Q: Which surface of the target, a putative NADH-flavin reductase from Spiroplasma, does this nanobody cover?

The target is: MKILHIGYQGKLGTRLSNELTNRKIETIKFEGDALNYQNLLTQAQGVDIIVSTVGANSVEDFETIAKNVIKIATDLNIRVLWSGGAATLIQKDGTRIADLDINTFPEELKGWIPAVYGHAKVLDLFKASPINWTFMSPALDFQDIEPIGDVKVMKTDEALYNSQNNSFASYISGAKALADELENPRYLNSRFTIVEEG

The starting binder is: QVQLVESGGALVQPGGSLRLSCAASGFISSLYSSRWYRQAPGKEREWVAYIGPGGGGASYEDSVKGRFTISRDDARNTVYLQMNSLKPEDTAVYYCAKYLNFDGGGGIESWGQGTQVTVSS

Folding the sequences together gives this model.
């Protein structure tokens, strides 16, 4: 199994890269701009799986990266695993953060708009695509801290809550969930989510 | 920028009670998780309590369980820490923090300036 890792230098990407190294999984770290189709295509030659922990500065950039990945995965018969945020999960009150009107976001939060709507657009693109995709939505509260306990993983559109009624996960637990799915696929053509039991 | 203002810190006798408030401006309160931390002189800042985004539950550091209660009022953009059965070891500057992070991109973290709680006879 040979993996192309897009977005390896970000915070979650660093945690995943460490996990893959510890598991001795053969990984190519993608170098350059994922918006550049030819650069991405060249590095995707001979891989079995693309895993993405990519960030982007706009909804349009997320969309372009996802379309590039979908086309490459279609043409080269590559599986895609995408870490895509929790904004499309259904909260306890029946709402999704991805359904909030852009105008409900205060000015100081507008830098988060690409993450909220970009990953939602990516999920829609994957659902409409012919590829073998898997999408991880982490918890509603996803922190780069030491794990507080074991991670529960489930295929669902609803946010998971632990026994203390918190939708919480650490980046380390998210990275482990991604690596587990890379080694032993369970969620083909679906979205899974996580919660950390503490 | 999101601004957090703590209030309610005071000098109290052991066994007393205080209610701390953390008022926020300029953001959607229900999307944030909120935490209280405290820092005694010469010690590292330590976590005290957590409450998840709207509809989420609370959790507590072991030494305050049963004595402290975190709560939220999203309509007022305010988080509270009710502190009962106060002990001298609860003496610290108390800080509230709010976090918005659900995508792995590093999130948004905001801190208040702190409010002093002193428990002394």
């Amino acid at each position: 199994m040979k993996i192309l890792h897009i977005g390896y230098q970000g915070k979650l990407g660093t945690r995943l890269s460490n996990e893959l190294t510890n598991r001795k999984i053969e990984t190519i770290k993608f170098e350059g701009d994922a918006l550049n189709y030819q650069n991405l295509l060249t590095q995707a030659q001979g891989v079995d799986i693309i895993v993405s922990t990519v960030g982007a500065n706009s909804v349009e950039d997320f969309e372009t990266i996802a379309k590039n990945v979908i086309k490459i995965a279609t043409d080269l018969n590559i599986r895609v695993l995408w870490s895509g945020g929790a904004a499309t999960l259904i909260q306890k009150d029946g709402t999704r953060i991805a359904d909030l009107d852009i105008n409900t976001f205060p000015e100081e939060l507008k830098g988060w708009i690409p993450a909220v709507y970009g990953h939602a657009k990516v999920l829609d693109l994957f659902k409409a695509s012919p590829i073998n995709w898997t999408f991880m939505s982490p918890a509603l509260d996803f922190q780069d801290i030491e794990p507080i306990g074991d991670v529960k993983v489930m295929k669902t559109d609803e946010a998971l809550y632990n026994s203390q009624n918190n939708s919480f996960a650490s980046y380390i637990s998210g990275a482990k969930a991604l690596a587990d799915e890379l080694e032993n696929p369970r969620y083909l053509n679906s979205r899974f989510t996580i919660v950390e039991e503490g | 920028q999101v601004q957090l203002v703590e209030s309610g810190g005071a000098l109290v006798q052991p066994g007393g009670s205080l209610r701390l408030s953390c008022a926020a401006s300029g953001f959607i309160s229900s999307l944030y998780s909120s935490r209280w931390y405290r820092q005694a002189p010469g010690k590292e800042r330590e976590w005290v309590a957590y409450i998840g985004p709207g509809g989420g539950g609370a959790s507590y550091e072991d030494s305050v369980k049963g004595r402290f209660t975190i709560s939220r009022d999203d309509a007022r953009n305010t988080v509270y820490l009710q502190m009962n059965s106060l002990k001298p070891e609860d003496t610290a500057v108390y800080y509230c923090a709010k976090y918005l992070n659900f995508d792995g991109g590093g999130g948004i973290e905001s801190w208040g300036q702190g409010t002093q709680v002193t428990v002394s006879s």

A: Numbering each chain sequentially, the binder's CDR3 loop lies on a hydrophobic patch around target I97, L109 and W112, while CDR2 meets polar target residues D141, N165 and N166. CDR1 reaches both areas. All structures and binding effects here are computed, not measured. Each step mutates the parent sequence, meaning the best binder so far.

Q: Binder Y50 hydrogen-bonds to target D141 and rests against it and N166. Is Y50→F bad news for binding?

A: Yes, predicted binding is far worse, and the binder cannot be placed reliably. Only a hydroxyl is removed, which suggests that this site favours a ring with a polar group.

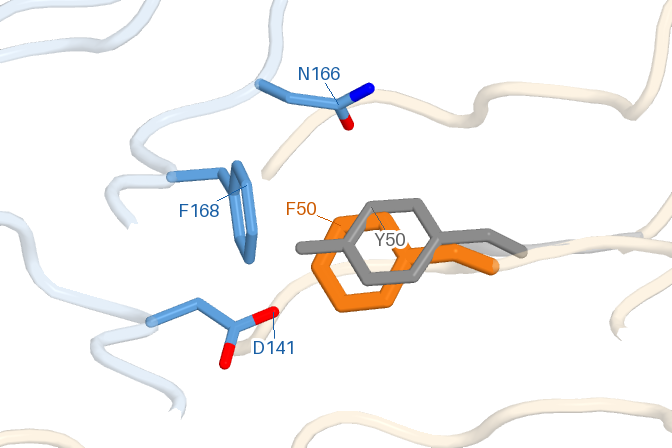
Y50→F is shown near target D141, N166 and F168, with the old side chain gray, the new one orange and target residues blue. These views use one predicted model apiece and draw its polar contacts as dashes; some don't hold up in repeat predictions, and the text doesn't count them.

Q: Binder L31 touches target I97 and L100, while the G57 backbone hydrogen-bonds to target N165 and N166. How do L31→Q and G57→E affect the bound state?

A: It is predicted to be greatly destabilised, with no dependable arrangement. Lost hydrophobic contact or lost glycine flexibility could be responsible, but this step cannot separate them.

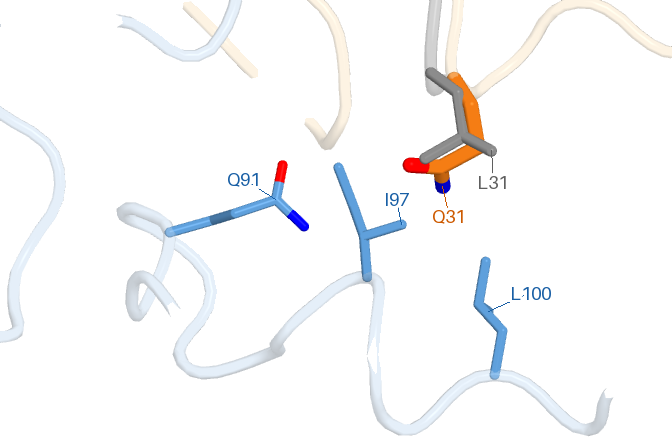
L31→Q is shown with target Q91, I97 and L100.

Q: Binder I108 lies against target L109 and W112. Would I108→P make a stronger or weaker binder?

A: Much weaker, by prediction, so the parent sequence is still the starting one. No convincing complex emerges. With its present neighbours, proline may bend CDR3 unfavourably.

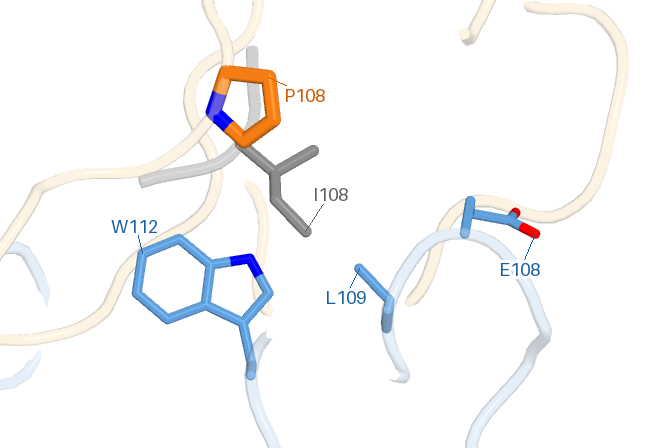
I108→P is shown with target E108, L109 and W112.

Q: Binder P53 grazes target L140 and D141, and G105 grazes target Y171. Is combining P53→L and G105→H with I108→P bad news?

A: No, predicted binding improves, and all three enter the parent sequence. The binder shifts: L53 meets target L140 and D141, H105 meets target W112 and A115, and P108 also touches W112. Binder R35 moves its salt bridge from target D141 to E146, while binder N101 loses its backbone bond to target F142. Added packing may help, but no single mutation earns the credit, and the proline's effect appears to depend on context.

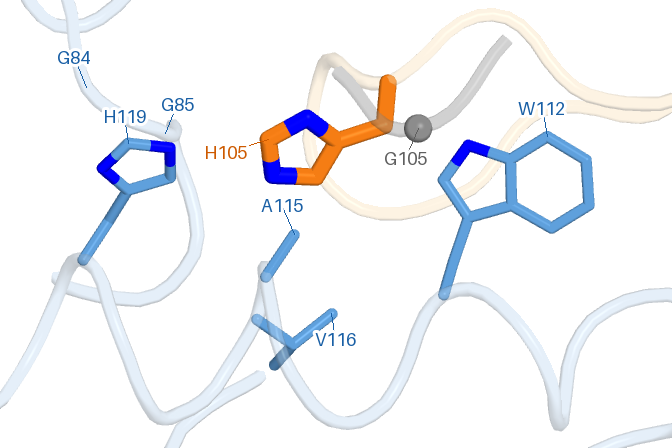
G105→H is shown near target W112, A115 and V116, with the old binder laid onto the new pose.

Q: Binder G107 only brushes target W112 and Q143. What does G107→L do to the bound state?

A: It is strongly destabilised in the prediction, and the binder's placement becomes uncertain. CDR3 may need a small, flexible residue here.

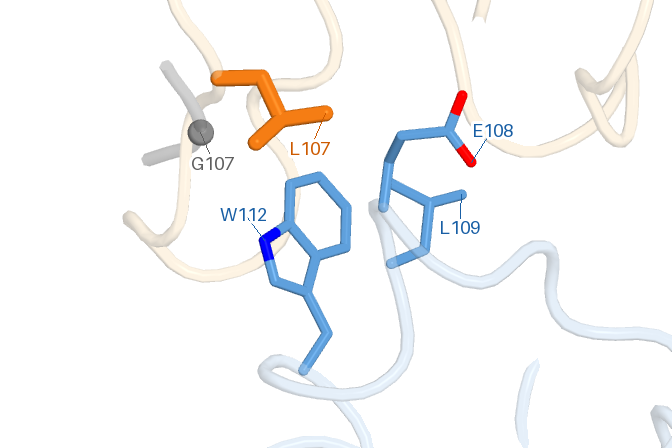
G107→L is shown with target E108, L109 and W112.

Q: Binder N101 now touches and hydrogen-bonds to target D141. Is the binder stronger or weaker with N101→G?

A: Stronger, as modelled, and the mutation is kept. G101 only skims target L140, D141 and Q143, but neighbouring F102 gains a backbone hydrogen bond to target L140. Glycine probably lets the two backbones align better.

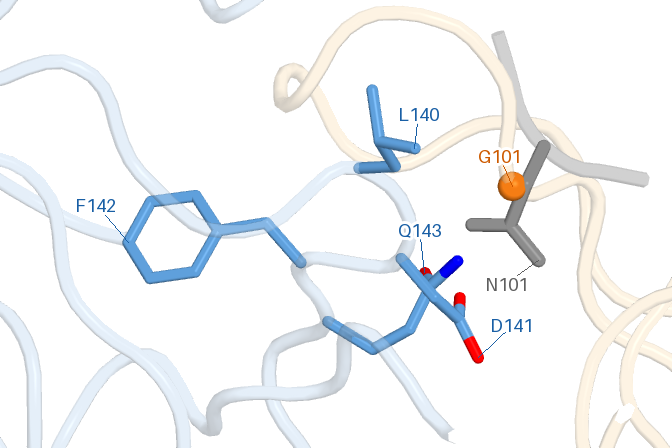
N101→G is shown with target L140, D141, F142 and Q143.

Q: Binder L53 rests on target D141, and the G57 backbone now bonds to target Q164 and N166. Are L53→W and G57→R bad news?

A: Yes, expected binding falls sharply, leaving no trustworthy pose. Either bulky side chain might crowd CDR2 against the target.

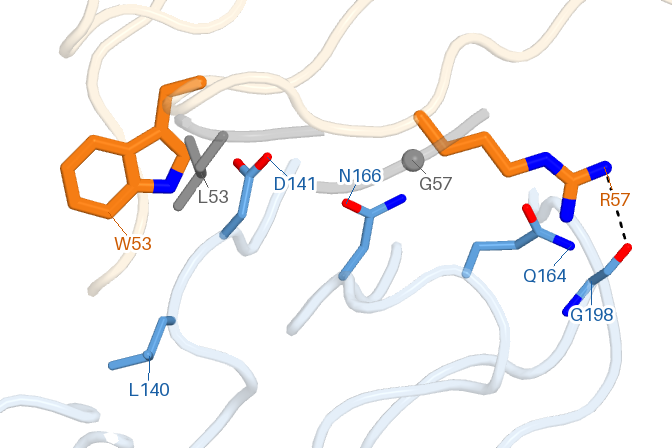
L53→W and G57→R are shown with target L140, D141, Q164 and N166.

Q: Binder Y50 still bonds to target D141 and now touches I148, N166 and F168. How does Y50→F affect the bound state in this setting?

A: It is again predicted to be heavily destabilised, without a reliable placement. Even beside these hydrophobic neighbours, a wholly nonpolar ring seems unsuitable.

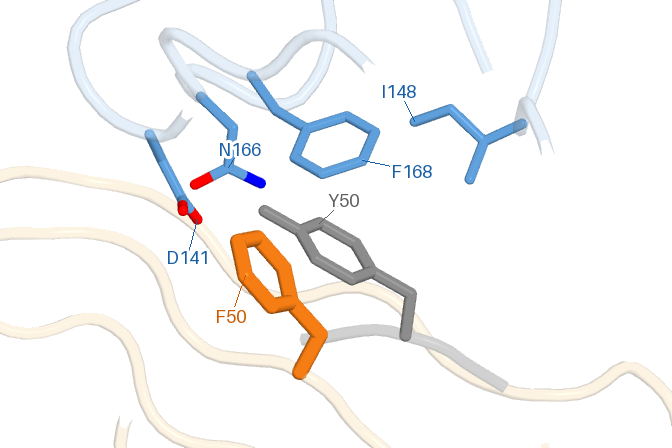
Y50→F is shown with target D141, I148, N166 and F168.

Q: Binder G104 shares a backbone hydrogen bond with target L140. Would G104→F strengthen or weaken binding?

A: It weakens computed binding greatly. The F104 backbone bonds to target Y171 instead, binder F102 loses target F105, and binder Y50 and S59 lose target I148. Making room for the ring probably disturbs the wider interface.

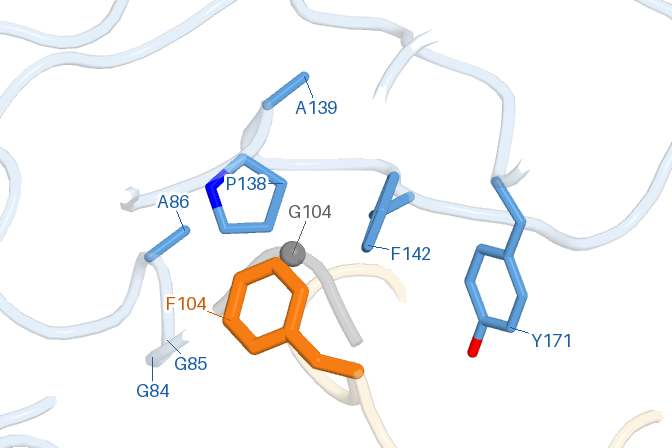
G104→F is shown near target A86, F142 and Y171, with the old binder laid onto the new pose.

Q: Is G57→H alone bad news, given that glycine's backbone bonds to target Q164 and N166?

A: Yes, predicted binding is far poorer. H57 touches target I148, N166 and F168 and keeps the N166 bond, but the Q164 bond goes and the binder sits differently. The extra packing apparently cannot replace the backbone fit that glycine allows.

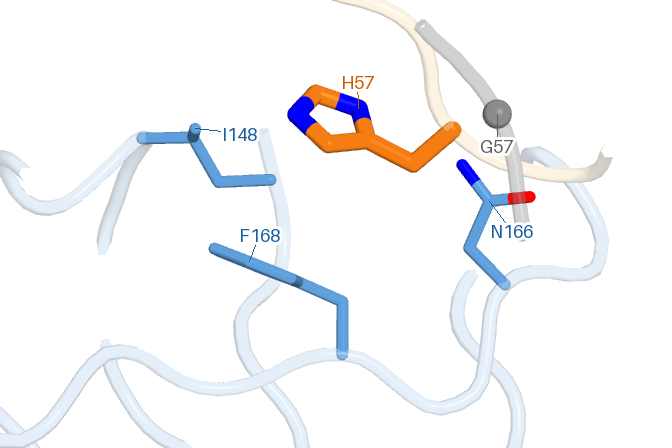
G57→H is shown near target I148, N166 and F168, with the old binder laid onto the new pose.

Q: Binder I28 hardly reaches target E108, while Y50 bonds to target D141 and touches I148, N166 and F168. What is the impact of I28→T with Y50→H on the bound state?

A: It is predicted to be stabilised, and both join the parent sequence. T28 makes no steady contact, and H50 keeps target I148 and F168 without the D141 bond, so that bond is dispensable here. Histidine's polar ring may suit the site, but the contacts do not explain the gain.

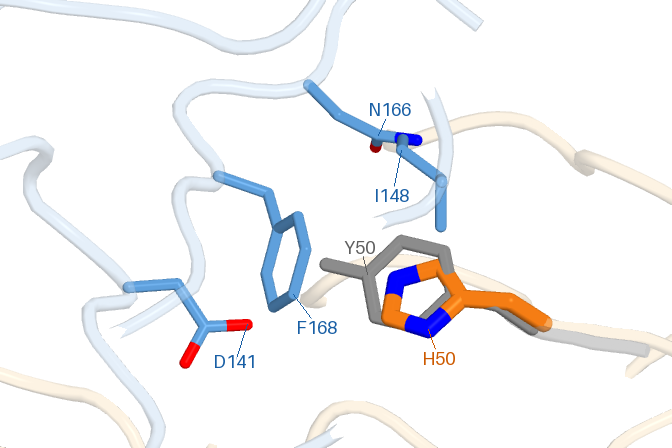
Y50→H is shown with target D141, I148, N166 and F168.

Q: Binder R35 lies on target I145 and holds target E146 by a salt bridge and a hydrogen bond to its backbone. Does R35→V give a stronger or weaker binder?

A: A far weaker one, by prediction. V35 scarcely reaches target I145, binder Y37 loses target E146, and binder H50 loses target I148. Short, uncharged valine cannot form the salt bridge, which likely steadies those neighbouring contacts.

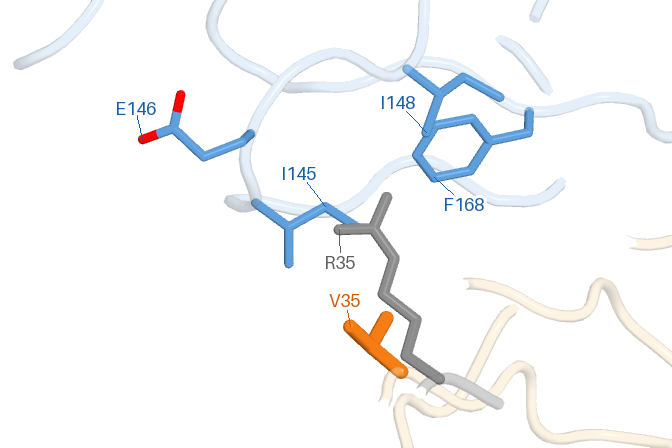
R35→V is shown with target I145, E146, I148 and F168.

Q: Binder F27 leans on target E108, R35 pairs with target E146, and G107 brushes target W112 and Q143. Are F27→H, R35→H and G107→S together bad news?

A: Yes, modelled binding is much worse, with no well-defined complex. Losing arginine is a plausible cause, given the previous step, though the other mutations may contribute.

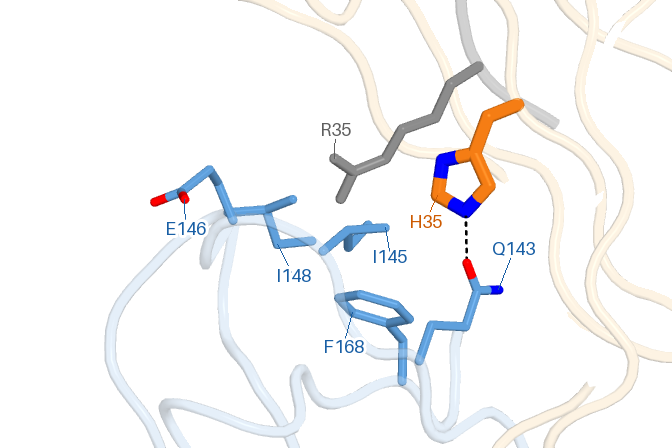
R35→H is shown with target Q143, I145 and E146.

Q: How does F27→M, replacing that ring against target E108, affect the bound state?

A: It is computed to be stabilised, and M27 is carried forward. Methionine only grazes target E108, but binder T28 now hydrogen-bonds to that glutamate through both backbone and side chain, and binder L31 gains target P106. The slimmer side chain may let CDR1 settle closer.

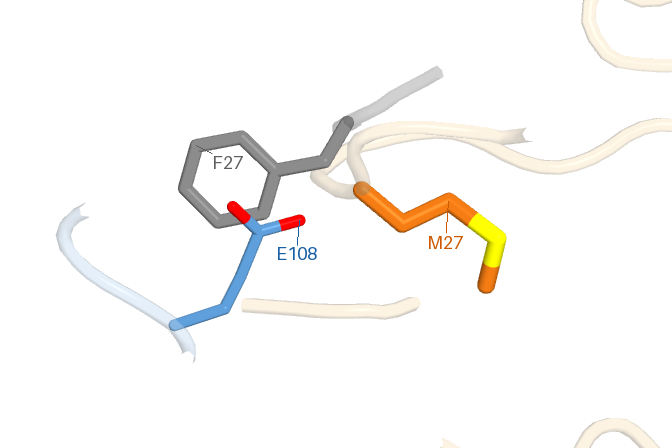
F27→M is shown with target E108.

Q: Binder L53 touches target D141. Binder L100 contacts target E108, L109 and W112, and its backbone bonds to target Q143. Is binding stronger or weaker with L53→Y and L100→P?

A: Much weaker, the predictions say. Y53 moves to target L140, P100 loses target E108, and binder F102 loses its backbone bond to target L140. Proline may strain CDR3, or tyrosine may intrude on that backbone pairing.

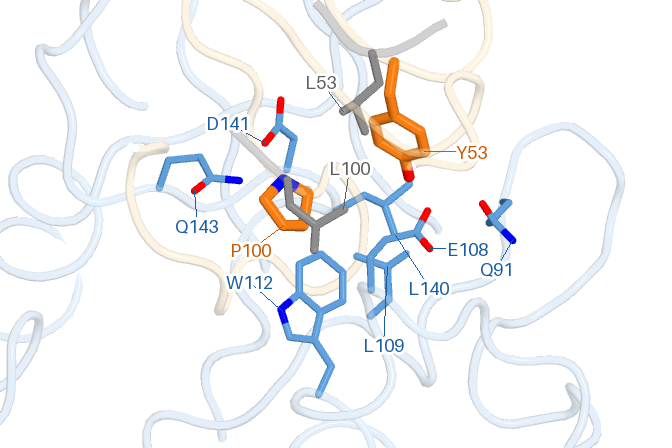
L100→P and L53→Y are shown with target E108, L109, W112, L140 and D141.

Q: The binder's G55 backbone bonds to target N165, and its L100 has those same contacts. Is G55→D with L100→V bad news?

A: Neither good nor bad: predicted binding is about the same, and the parent sequence stays. D55 only skims target N165, while V100 keeps target W112 and Q143. Binder T28 loses its backbone bond to target E108, and binder L31 loses target P106. The contacts do not explain why these losses are tolerated.

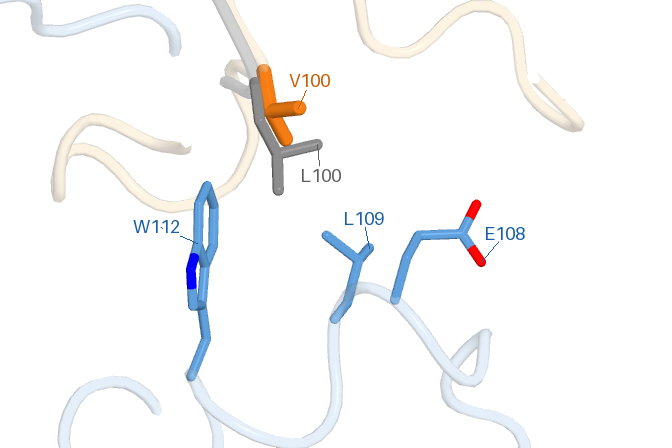
L100→V is shown with target E108, L109 and W112.

Q: Through their backbones, binder G57 bonds to target Q164 and N166, and binder G106 to target F142 and Y171. What do G57→R and G106→T do to the bound state?

A: They are expected to destabilise it severely. R57 keeps both bonds, but T106 trades its own for packing against target K11, Q143 and Y171. Binder L100 and F102 also lose backbone bonds, although binder S29 and D103 gain hydrogen bonds. A distorted CDR3 is plausible, but arginine may share the blame.

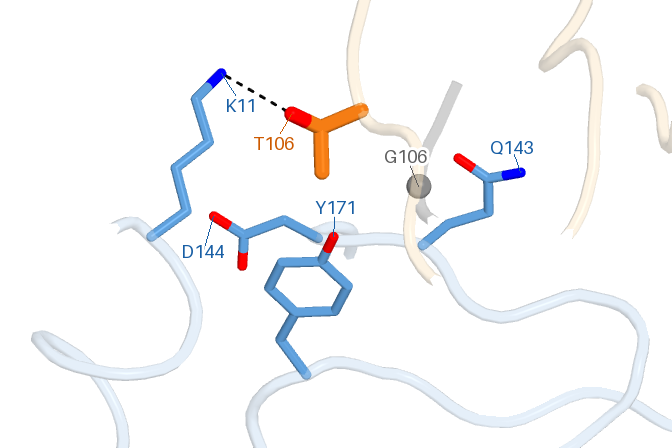
G106→T is shown near target K11, Q143 and Y171, with the old binder laid onto the new pose.

Q: Binder T28 hydrogen-bonds to target E108, and binder L100 touches target E108, L109, W112 and Q143. Would T28→L with L100→V make a stronger or weaker binder?

A: Far weaker, as predicted. L28 has no lasting contact, V100 keeps only target W112, and binder L31 loses target P106. Since valine is tolerated alongside G55→D, losing threonine's hydrogen bonds is the likelier cause, though this step does not isolate it.

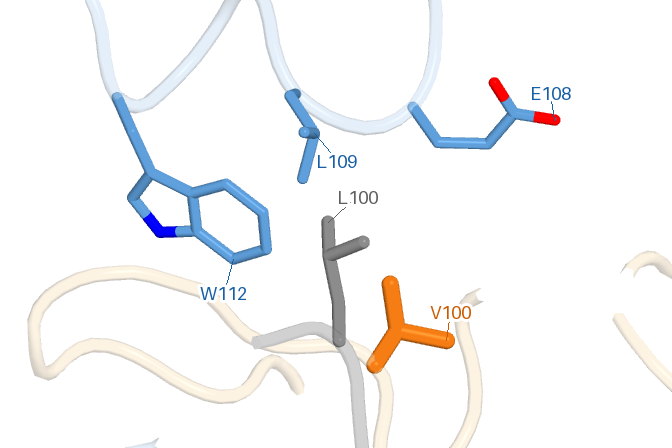
L100→V is shown beside target E108, L109 and W112.

Q: Which design is best overall?

A: The one carrying F27→M, I28→T, Y50→H, P53→L, N101→G, G105→H and I108→P. Its predicted binding is far better than the starting binder's, and its interface is modelled with confidence.

Its sequence is: QVQLVESGGALVQPGGSLRLSCAASGMTSSLYSSRWYRQAPGKEREWVAHIGLGGGGASYEDSVKGRFTISRDDARNTVYLQMNSLKPEDTAVYYCAKYLGFDGHGGPESWGQGTQVTVSS

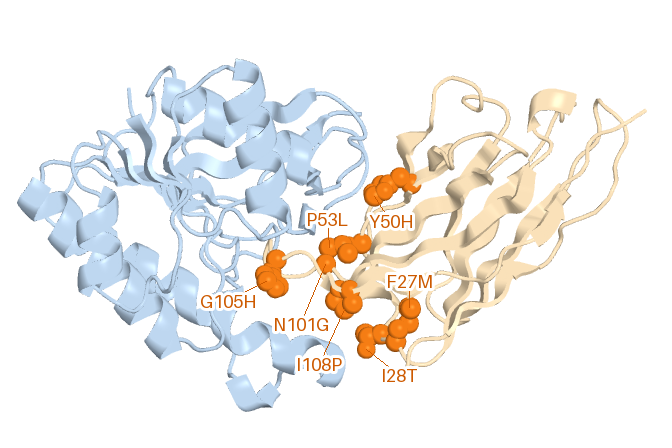
The whole final complex is shown with the target pale blue, the binder pale orange and side chains that differ from the start as orange spheres.

Q: What does this target want from a binder?

A: The predictions favour a CDR3 that covers the hydrophobic patch around target W112 with L100, F102, H105 and P108, while its backbone hydrogen-bonds to target L140, F142 and Q143. Glycines at binder positions 101, 104, 106 and 107 seem to permit that fit. Elsewhere, they favour the long, positive R35 against target E146, a polar ring such as H50 beside target I148 and F168, and G57 against target Q164 and N166. In CDR1, they prefer flexible M27 next to T28, whose hydroxyl can bond to target E108.

They disfavour phenylalanine at binder position 50, shortening R35, and adding bulk at G57, G104 or G107. Large aromatics at binder position 53 are also suspect, though they appear only in combinations. Binder P108 is favoured when it arrives with L53 and H105, but not on its own.